Interviewer: The target is a DUF433 domain-containing protein from a Chloroflexota bacterium: MQQCTKYIVRNPEILGGEPIIRGTRVPVWAVVRTFHYTPDLDYLCEAYPHVARAALEDALAFYESHREELDRLIAENEADDED

The starting design is an 80-residue minibinder: RRRLRAMSVQVFDSEAELIEFLRENGIDATAEEIRALIDGERAPRLRRLFRERGLSAAVHPDPKTGRYYLNVFPRRARAQ

The predicted pose of the binder on its target:
């Protein structure tokens, strides 16, 4: 397990090592997508009630320094077959 | 009655409850497929069922409570 920030870690055994909230299986990309649709931190806290507010804030900040990776993960979740 | 809707986060007290919810909404998921999504593995049949409805999804359990959180997103990639 690799600690990236106070609340963001990577564990190869969890989601192939993509960024997750420490102590959970919540992927950072999902938090980011939720916030992109509803840019309201109170809503985000209600959507992830098992995650501390500070951890959600950390995930959003993590996105700003890892945009390429997180944008790719979001796109992979939405991907269709190639054709 | 709860419906499968984009931009929703819904909570289930068990894996079985989540599976039944999906089945009631026309998505016949197996426990193995749910666990594959949780573990970050491919679940191509289940992912296709979501995509056919214009959706994508993530499932994340909370180990403290044993509850399952289902995030449902609209698919943006209509391409053209």
């Amino acid at each position: 397990m690799q600690q990236c920030t106070k609340y963001i870690v990577r564990n190869p055994e969890i989601l192939g090592g993509e960024p997750i909230i420490r102590g959970t299986r919540v992927p950072v990309w999902a938090v980011v997508r939720t916030f992109h649709y509803t840019p309201d931190l109170d809503y985000l806290c209600e959507a992830y009630p098992h995650v501390a507010r500070a951890a959600l804030e950390d995930a959003l900040a993590f996105y700003e320094s890892h945009r390429e990776e997180l944008d790719r993960l979001i796109a992979e979740n939405e991907a269709d077959d190639e054709d | 009655r709860r419906r499968l809707r984009a931009m929703s986060v819904q909570v289930f007290d068990s894996e079985a409850e989540l599976i039944e919810f999906l089945r009631e909404n026309g998505i016949d998921a197996t426990a193995e497929e749910i666990r594959a999504l949780i573990d970050g593995e491919r679940a191509p049949r289940l992912r296709r069922l979501f995509r056919e409805r214009g959706l994508s999804a993530a499932v994340h359990p909370d180990p403290k409570t044993g509850r399952y959180y289902l995030n449902v997103f609209p698919r943006r990639a209509r391409a053209q």

Where do they meet?

Designer: The binder's strands lie against a largely aromatic patch that includes target Trp29, Tyr37, Tyr48 and His50. Its second helix meets target Arg25, while its third helix and the loop after its last strand face the target's acidic tail, from Glu76 onward. All structures and outcomes here are computed, and would take experiments to confirm.

Interviewer: Is there any binding benefit from I38V/R51H?

Designer: Yes, a predicted benefit, and both changes carry forward. Binder position 38, in the second helix, hydrogen-bonds to target Arg25 through its backbone, and valine keeps that bond. In the third helix, binder Arg51 has a salt bridge to target Asp80, whereas histidine only grazes target Asn77, Glu78 and Ala79. These contacts don't explain the gain, and neither change can be credited alone.

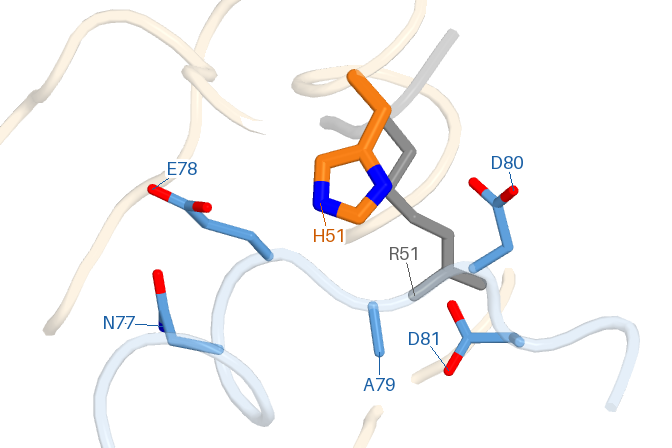
R51H near target Asn77 to Asp81, with the old side chain gray, the new one orange and target residues blue. In every panel, a dashed line is a polar contact in that particular model; a bond that most other predictions lack is treated as absent in the text.

Interviewer: How would you characterise the impact of R42Q/A58K on the bound state?

Designer: It is predicted to be greatly destabilised, with no reliable placement of the binder. Glutamine removes the charge that pairs the binder's loop residue Arg42 with target Asp81. Lysine puts a long, charged chain where binder Ala58 rests against target Trp29. Either could be costly.

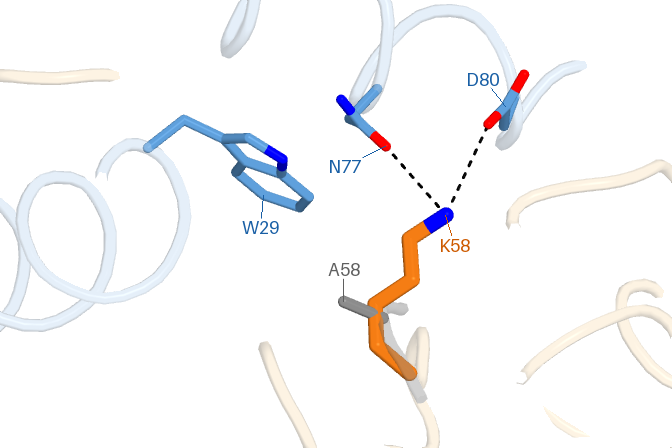
A58K with target Trp29, Asn77 and Asp80.

Interviewer: Is P44R/D62H/R76E a gain, a loss or neutral for binding?

Designer: A large predicted loss, leaving the bound arrangement uncertain. In the best design so far, binder Pro44 lies against target Asp81, binder Asp62 against target His50, and binder Arg76 against target Glu78. A glutamate at 76 might be repelled by that acidic neighbour, though the other changes could share the blame.

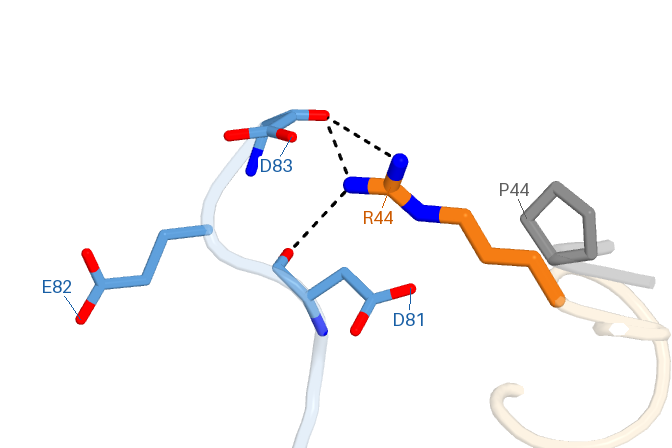
P44R with target Asp81, Glu82 and Asp83.

Interviewer: Evaluate the effect of G40W/R47Y/N71D on affinity.

Designer: Predicted affinity falls sharply, and no convincing complex emerges. Binder Arg47 hydrogen-bonds to the backbone of target Glu76, Asn77 and Ala79 and pairs with Asp81, a network tyrosine is unlikely to reproduce. The variant also adds bulk near target Leu15 and puts a charge where binder Asn71 bonds to target Tyr48, so the cause can't be singled out.

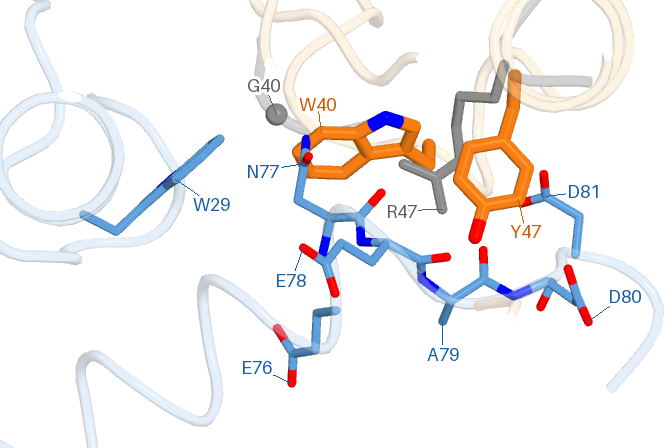
R47Y and G40W, laid onto the earlier design's pose, with target Trp29 and Glu76 to Asp81.

Interviewer: Is the V9W/H51N variant predicted to be the better binder?

Designer: No, predicted comparable, so it isn't kept. Binder Val9, on the first strand, touches target Ala47. Tryptophan also reaches target Thr34 and Tyr43, hydrogen-bonding to the latter. Binder Asn51 bonds to target Asp80, and binder His60 to target His50. Extra contacts don't necessarily make a better design.

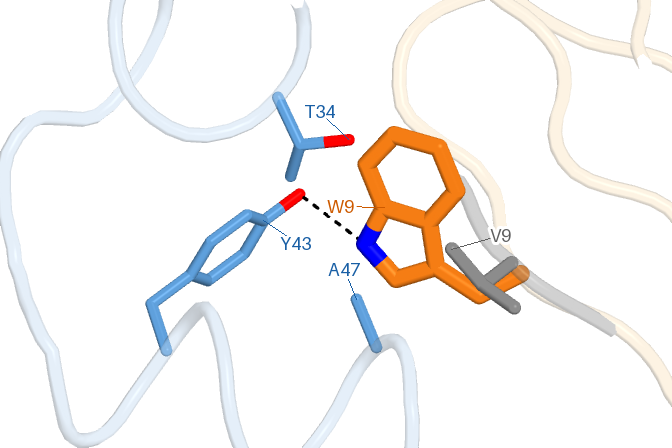
V9W with target Thr34, Tyr43 and Ala47.

Interviewer: Does H51N/S56Q/P74W bring any binding benefit?

Designer: None. It's a serious predicted liability, with no dependable pose. Binder Ser56 hydrogen-bonds to target Arg33 and Asn77, while binder Pro74 sits against target Tyr37, its backbone bonded to Arg33. Larger residues may crowd this area. Replacing the lightly engaged binder His51 seems a less likely cause, since the previous variant tolerates it.

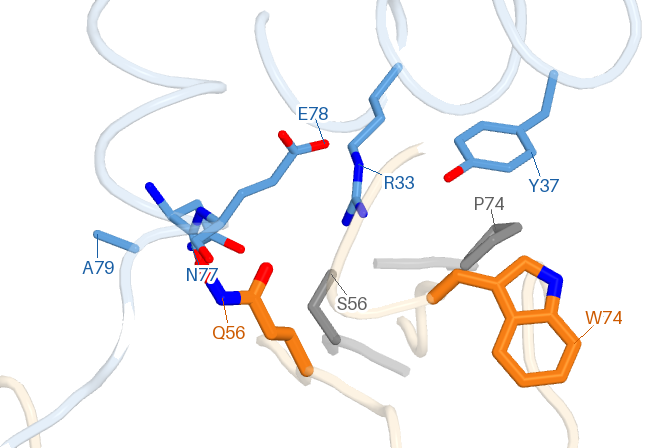
S56Q and P74W with target Arg33, Tyr37 and Asn77 to Ala79.

Interviewer: What does V9T/H51R do to the bound state?

Designer: It is predicted to be stabilised, and both changes are kept. Binder Thr9 stays against target Ala47 and adds a hydrogen bond to its backbone, as suits a valine-sized residue with a hydroxyl. Restored binder Arg51 regains the salt bridge to target Asp80 and bonds to the backbone of Ala79. Binder Arg76 also pairs with target Glu78. The credit belongs to the changes jointly.

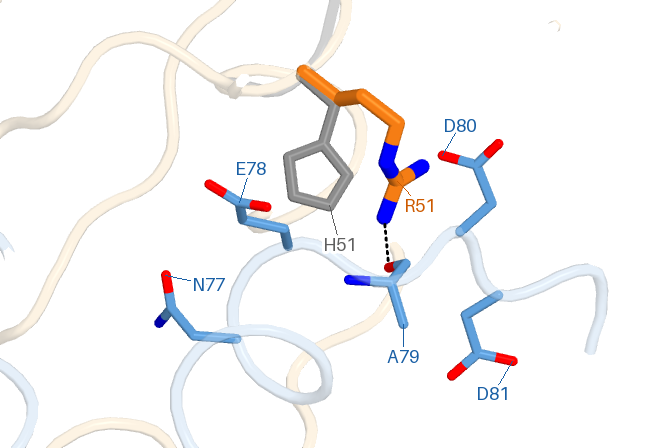
H51R with target Asn77 to Asp81.

Interviewer: Label R75F as a gain, a loss or neutral for binding.

Designer: A large predicted loss. Binder Arg75, in the loop after the third strand, forms a salt bridge with target Asp80. Phenylalanine leans on target Glu78 instead, and binder Arg76 loses its own bridge to that residue. A new backbone bond from binder Ala77 to target Tyr37 apparently can't make up for the lost charge pairing.

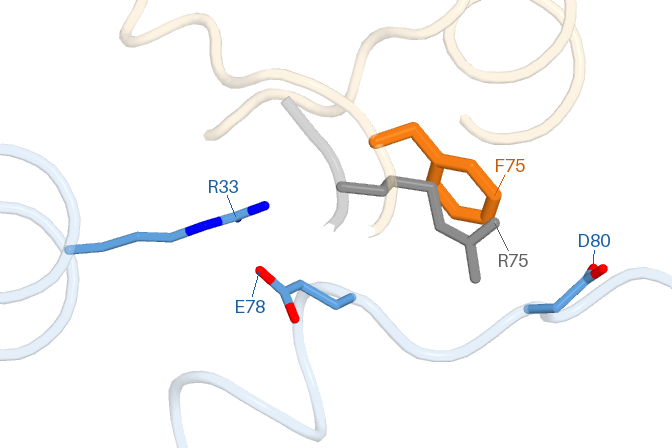
R75F with target Arg33, Glu78 and Asp80.

Interviewer: How does R75K affect affinity?

Designer: Computed affinity drops steeply, and the binder has no well-defined position. Lysine keeps the positive charge, so charge alone seems insufficient. The bridge to target Asp80 may need arginine's longer reach and its broad, hydrogen-bonding guanidinium group.

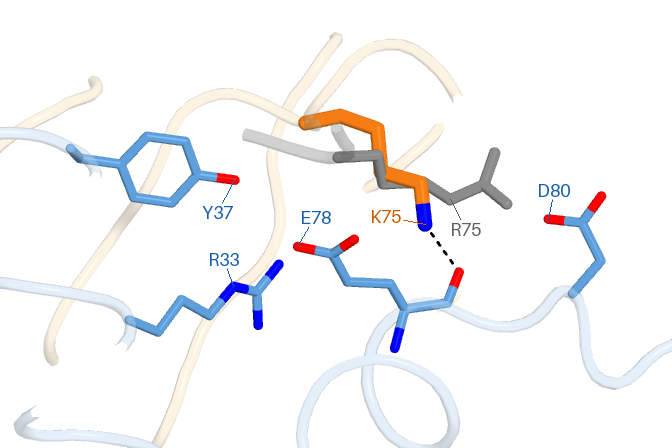
R75K with target Arg33, Tyr37, Glu78 and Asp80.

Interviewer: Is P61G/R75D predicted to bind better?

Designer: No, predicted far worse, without a trustworthy pose. Aspartate at binder position 75 would face target Asp80 with a like charge, plausibly turning attraction into repulsion. Glycine also removes the ring of binder Pro61 that touches target Arg25, and may loosen the second strand.

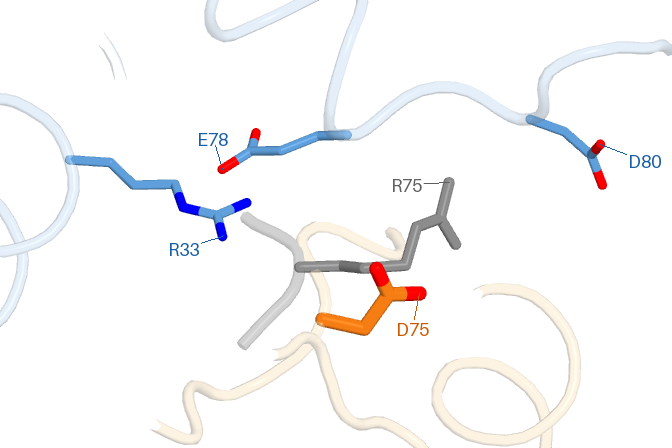
R75D with target Arg33, Glu78 and Asp80.

Interviewer: Any binding benefit from M7P?

Designer: Yes, a large predicted benefit, making this the best design so far. Binder Met7, on the first strand, touches target Thr34 and Tyr37 and has a backbone bond to Tyr43. Proline keeps only the Tyr37 contact, and binder Phe73 now meets that ring too. Binder Thr9 loses its hydrogen bond, and binder Asn71 its packing against target Tyr48. A compact residue may let the strands settle better around target Tyr37, but the contacts don't fully explain so large a gain.

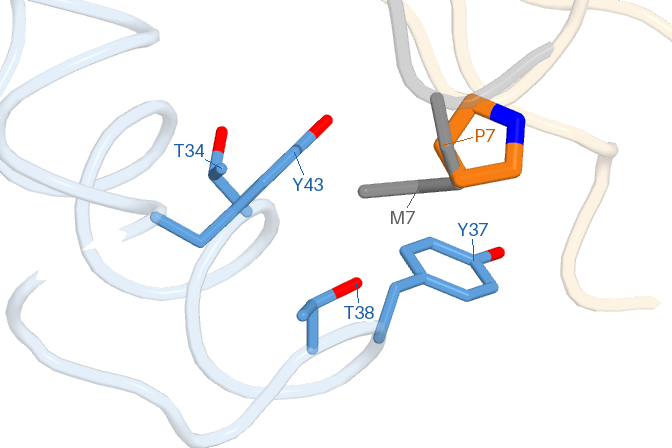
M7P with target Thr34, Tyr37, Thr38 and Tyr43.

Interviewer: How would you characterise the bound state with P74L?

Designer: Strongly destabilised in the prediction. At the end of the binder's third strand, leucine keeps proline's backbone bonds to target Arg33 and Tyr37 and still rests on Tyr37. The contacts offer no explanation.

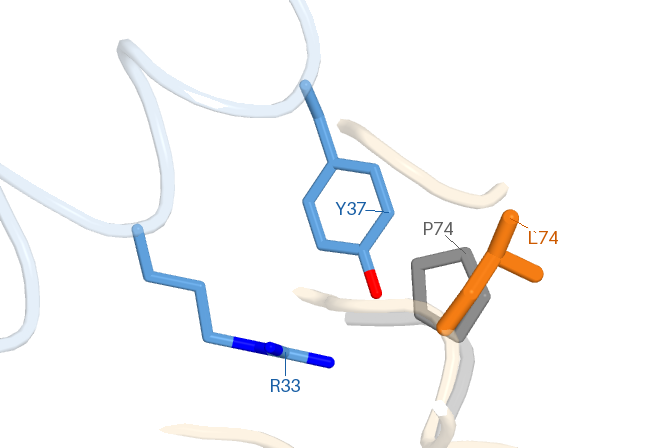
P74L with target Arg33 and Tyr37.

Interviewer: Gain, loss or neutral for P7N/E20A/P74L?

Designer: A predicted gain, and all three carry forward. Binder Asn7 stays against target Tyr37 and recovers the backbone bond to Tyr43. Binder position 20, in the first helix, has no lasting target contact before or after, and Leu74 now only brushes target Arg33 and Tyr37. Elsewhere, binder Arg51 adds a salt bridge to target Asp81. Since P74L alone does badly, its effect appears to depend on the accompanying changes, or to be outweighed by them.

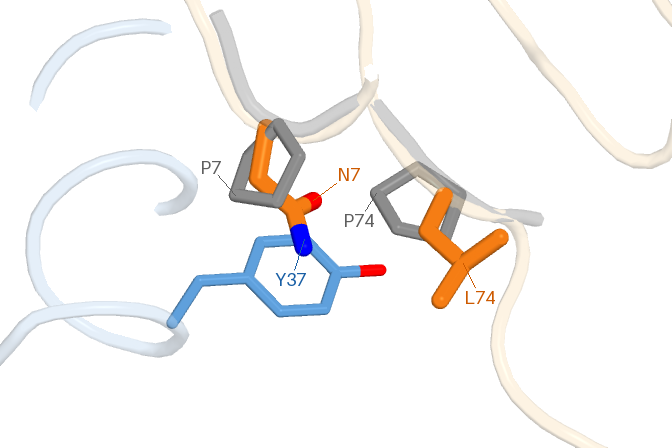
P74L and P7N with target Tyr37.

Interviewer: What is the effect of R47L/A57V/P61V on affinity?

Designer: Expected affinity decreases greatly, and no clear docking remains. Leucine can't supply binder Arg47's hydrogen bonds to the target's tail or its bridge to Asp81. That seems the likeliest cause, because binder Ala57 bonds to target Asn77 through its backbone and binder Pro61 hardly reaches target Arg25. Still, the valines can't be cleared.

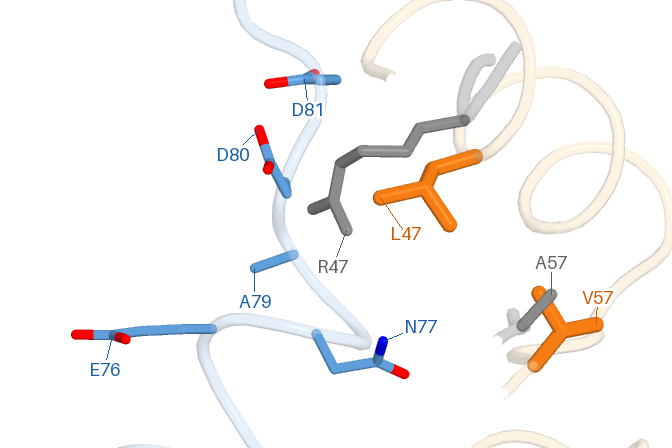
R47L and A57V with target Glu76, Asn77 and Ala79 to Asp81.

Interviewer: Is the R42H variant predicted to be the better binder?

Designer: No, predicted far worse, with its placement unresolved. This change isolates binder Arg42, which pairs with target Asp81. Histidine is shorter and mostly uncharged at neutral pH, so it probably can't sustain that bridge. The same reasoning fits the earlier variant with glutamine here.

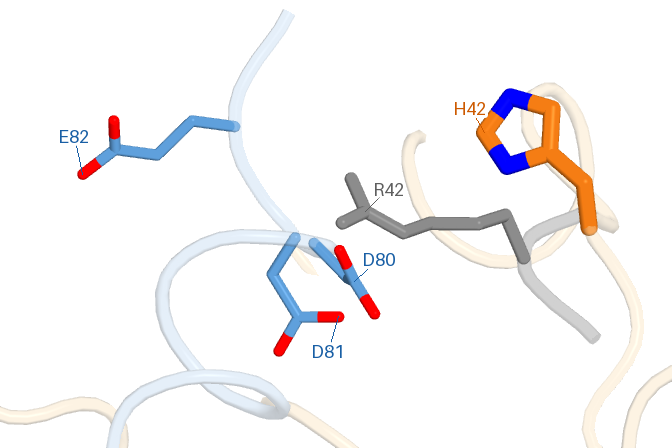
R42H with target Asp80, Asp81 and Glu82.

Interviewer: Does binding benefit from S8P/L74M/R75A?

Designer: No, it's a major predicted liability. Binder Ser8 only skims target Tyr43, whereas proline sits against Tyr43 and Ala47, and binder Met74 makes a backbone bond to target Arg33. But alanine gives up binder Arg75's hold on target Glu78 and Asp80. Binder Asn7 also loses target Tyr37 and Tyr43, and binder Asn71 trades its bond to target Tyr48 for packing. The result fits a need for Arg75 without isolating it.

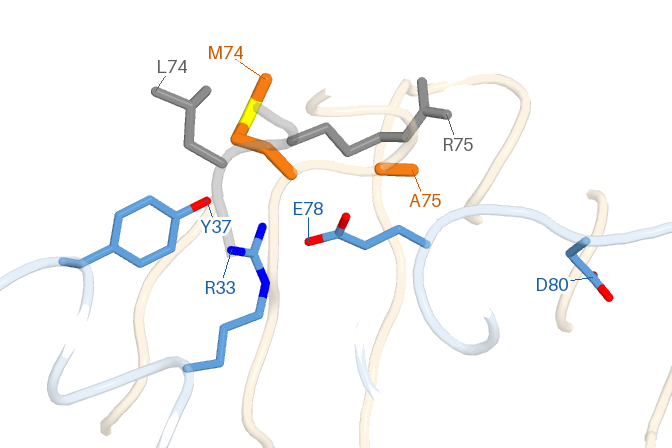
L74M and R75A with target Arg33, Tyr37, Glu78 and Asp80.

Interviewer: What impact does S8P/V38A have on the bound state?

Designer: The modelled bound state is greatly destabilised. Binder Pro8 again meets target Tyr43 and Ala47, binder Ala38 keeps the backbone bond to target Arg25, and binder Thr9 regains its hydrogen bond, so the contacts don't account for it. Proline might distort the strand here, or alanine might weaken the binder's own packing.

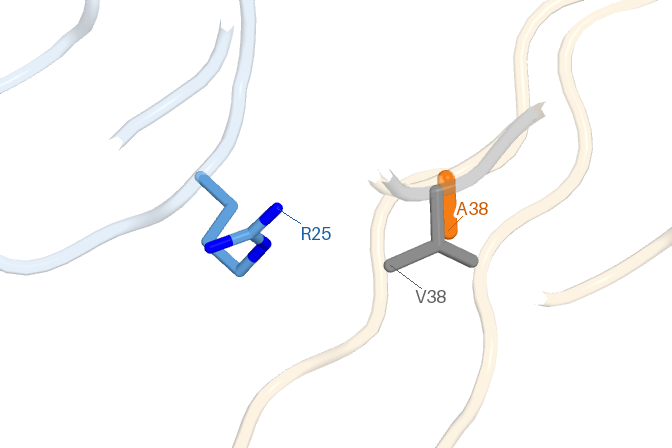
V38A with target Arg25.

Interviewer: Which design is best overall?

Designer: The one carrying M7N/V9T/E20A/I38V/P74L relative to the start, with position 51 back to arginine. It is predicted to bind far better than the starting design, and its interface is modelled with confidence: RRRLRANSTQVFDSEAELIAFLRENGIDATAEEIRALVDGERAPRLRRLFRERGLSAAVHPDPKTGRYYLNVFLRRARAQ

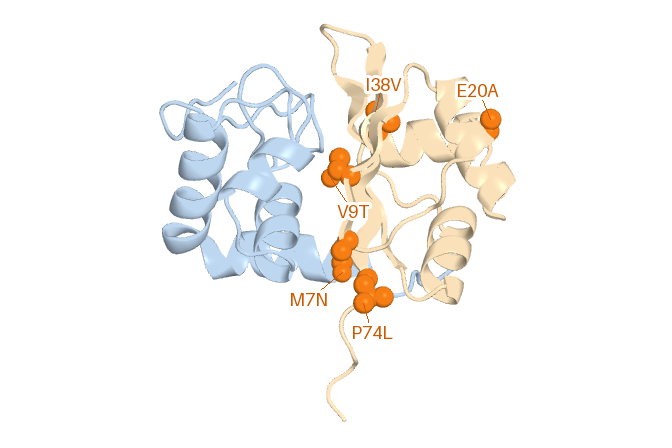
The final complex, with the target pale blue, the binder pale orange and the side chains that differ from the start as orange spheres.

Interviewer: So what does this target want from a binder?

Designer: The predictions favor arginines along its acidic tail: binder Arg42 and Arg47 at target Asp81, and binder Arg75 at target Asp80. Single changes support positions 42 and 75, where even lysine falls short at 75, while the case for 47 rests on combined changes. Binder Arg51 and Arg76 add salt bridges, though position 51 appears more forgiving.

On the aromatic patch, the favored design places small binder Ala58 and aromatic Phe73 against target Trp29, with binder His60 on target Tyr48 and binder Tyr69 on target Pro49 and His50. Short polar side chains supply specific links: binder Ser56 to target Asn77, binder Asn71 to target Tyr48, and binder Asp39 to target Arg25. None of those is varied alone. On the first strand, the predictions favor a compact residue at 7, proline or asparagine, and accept threonine at 9.

They argue against replacing binder Arg42, Arg47 or Arg75 and, more tentatively, against acids facing the tail, larger residues at 56 or 58, and proline at 8. They also favor judging each combination whole, because added contacts can bring no gain, and a change that does badly alone can belong to a better design.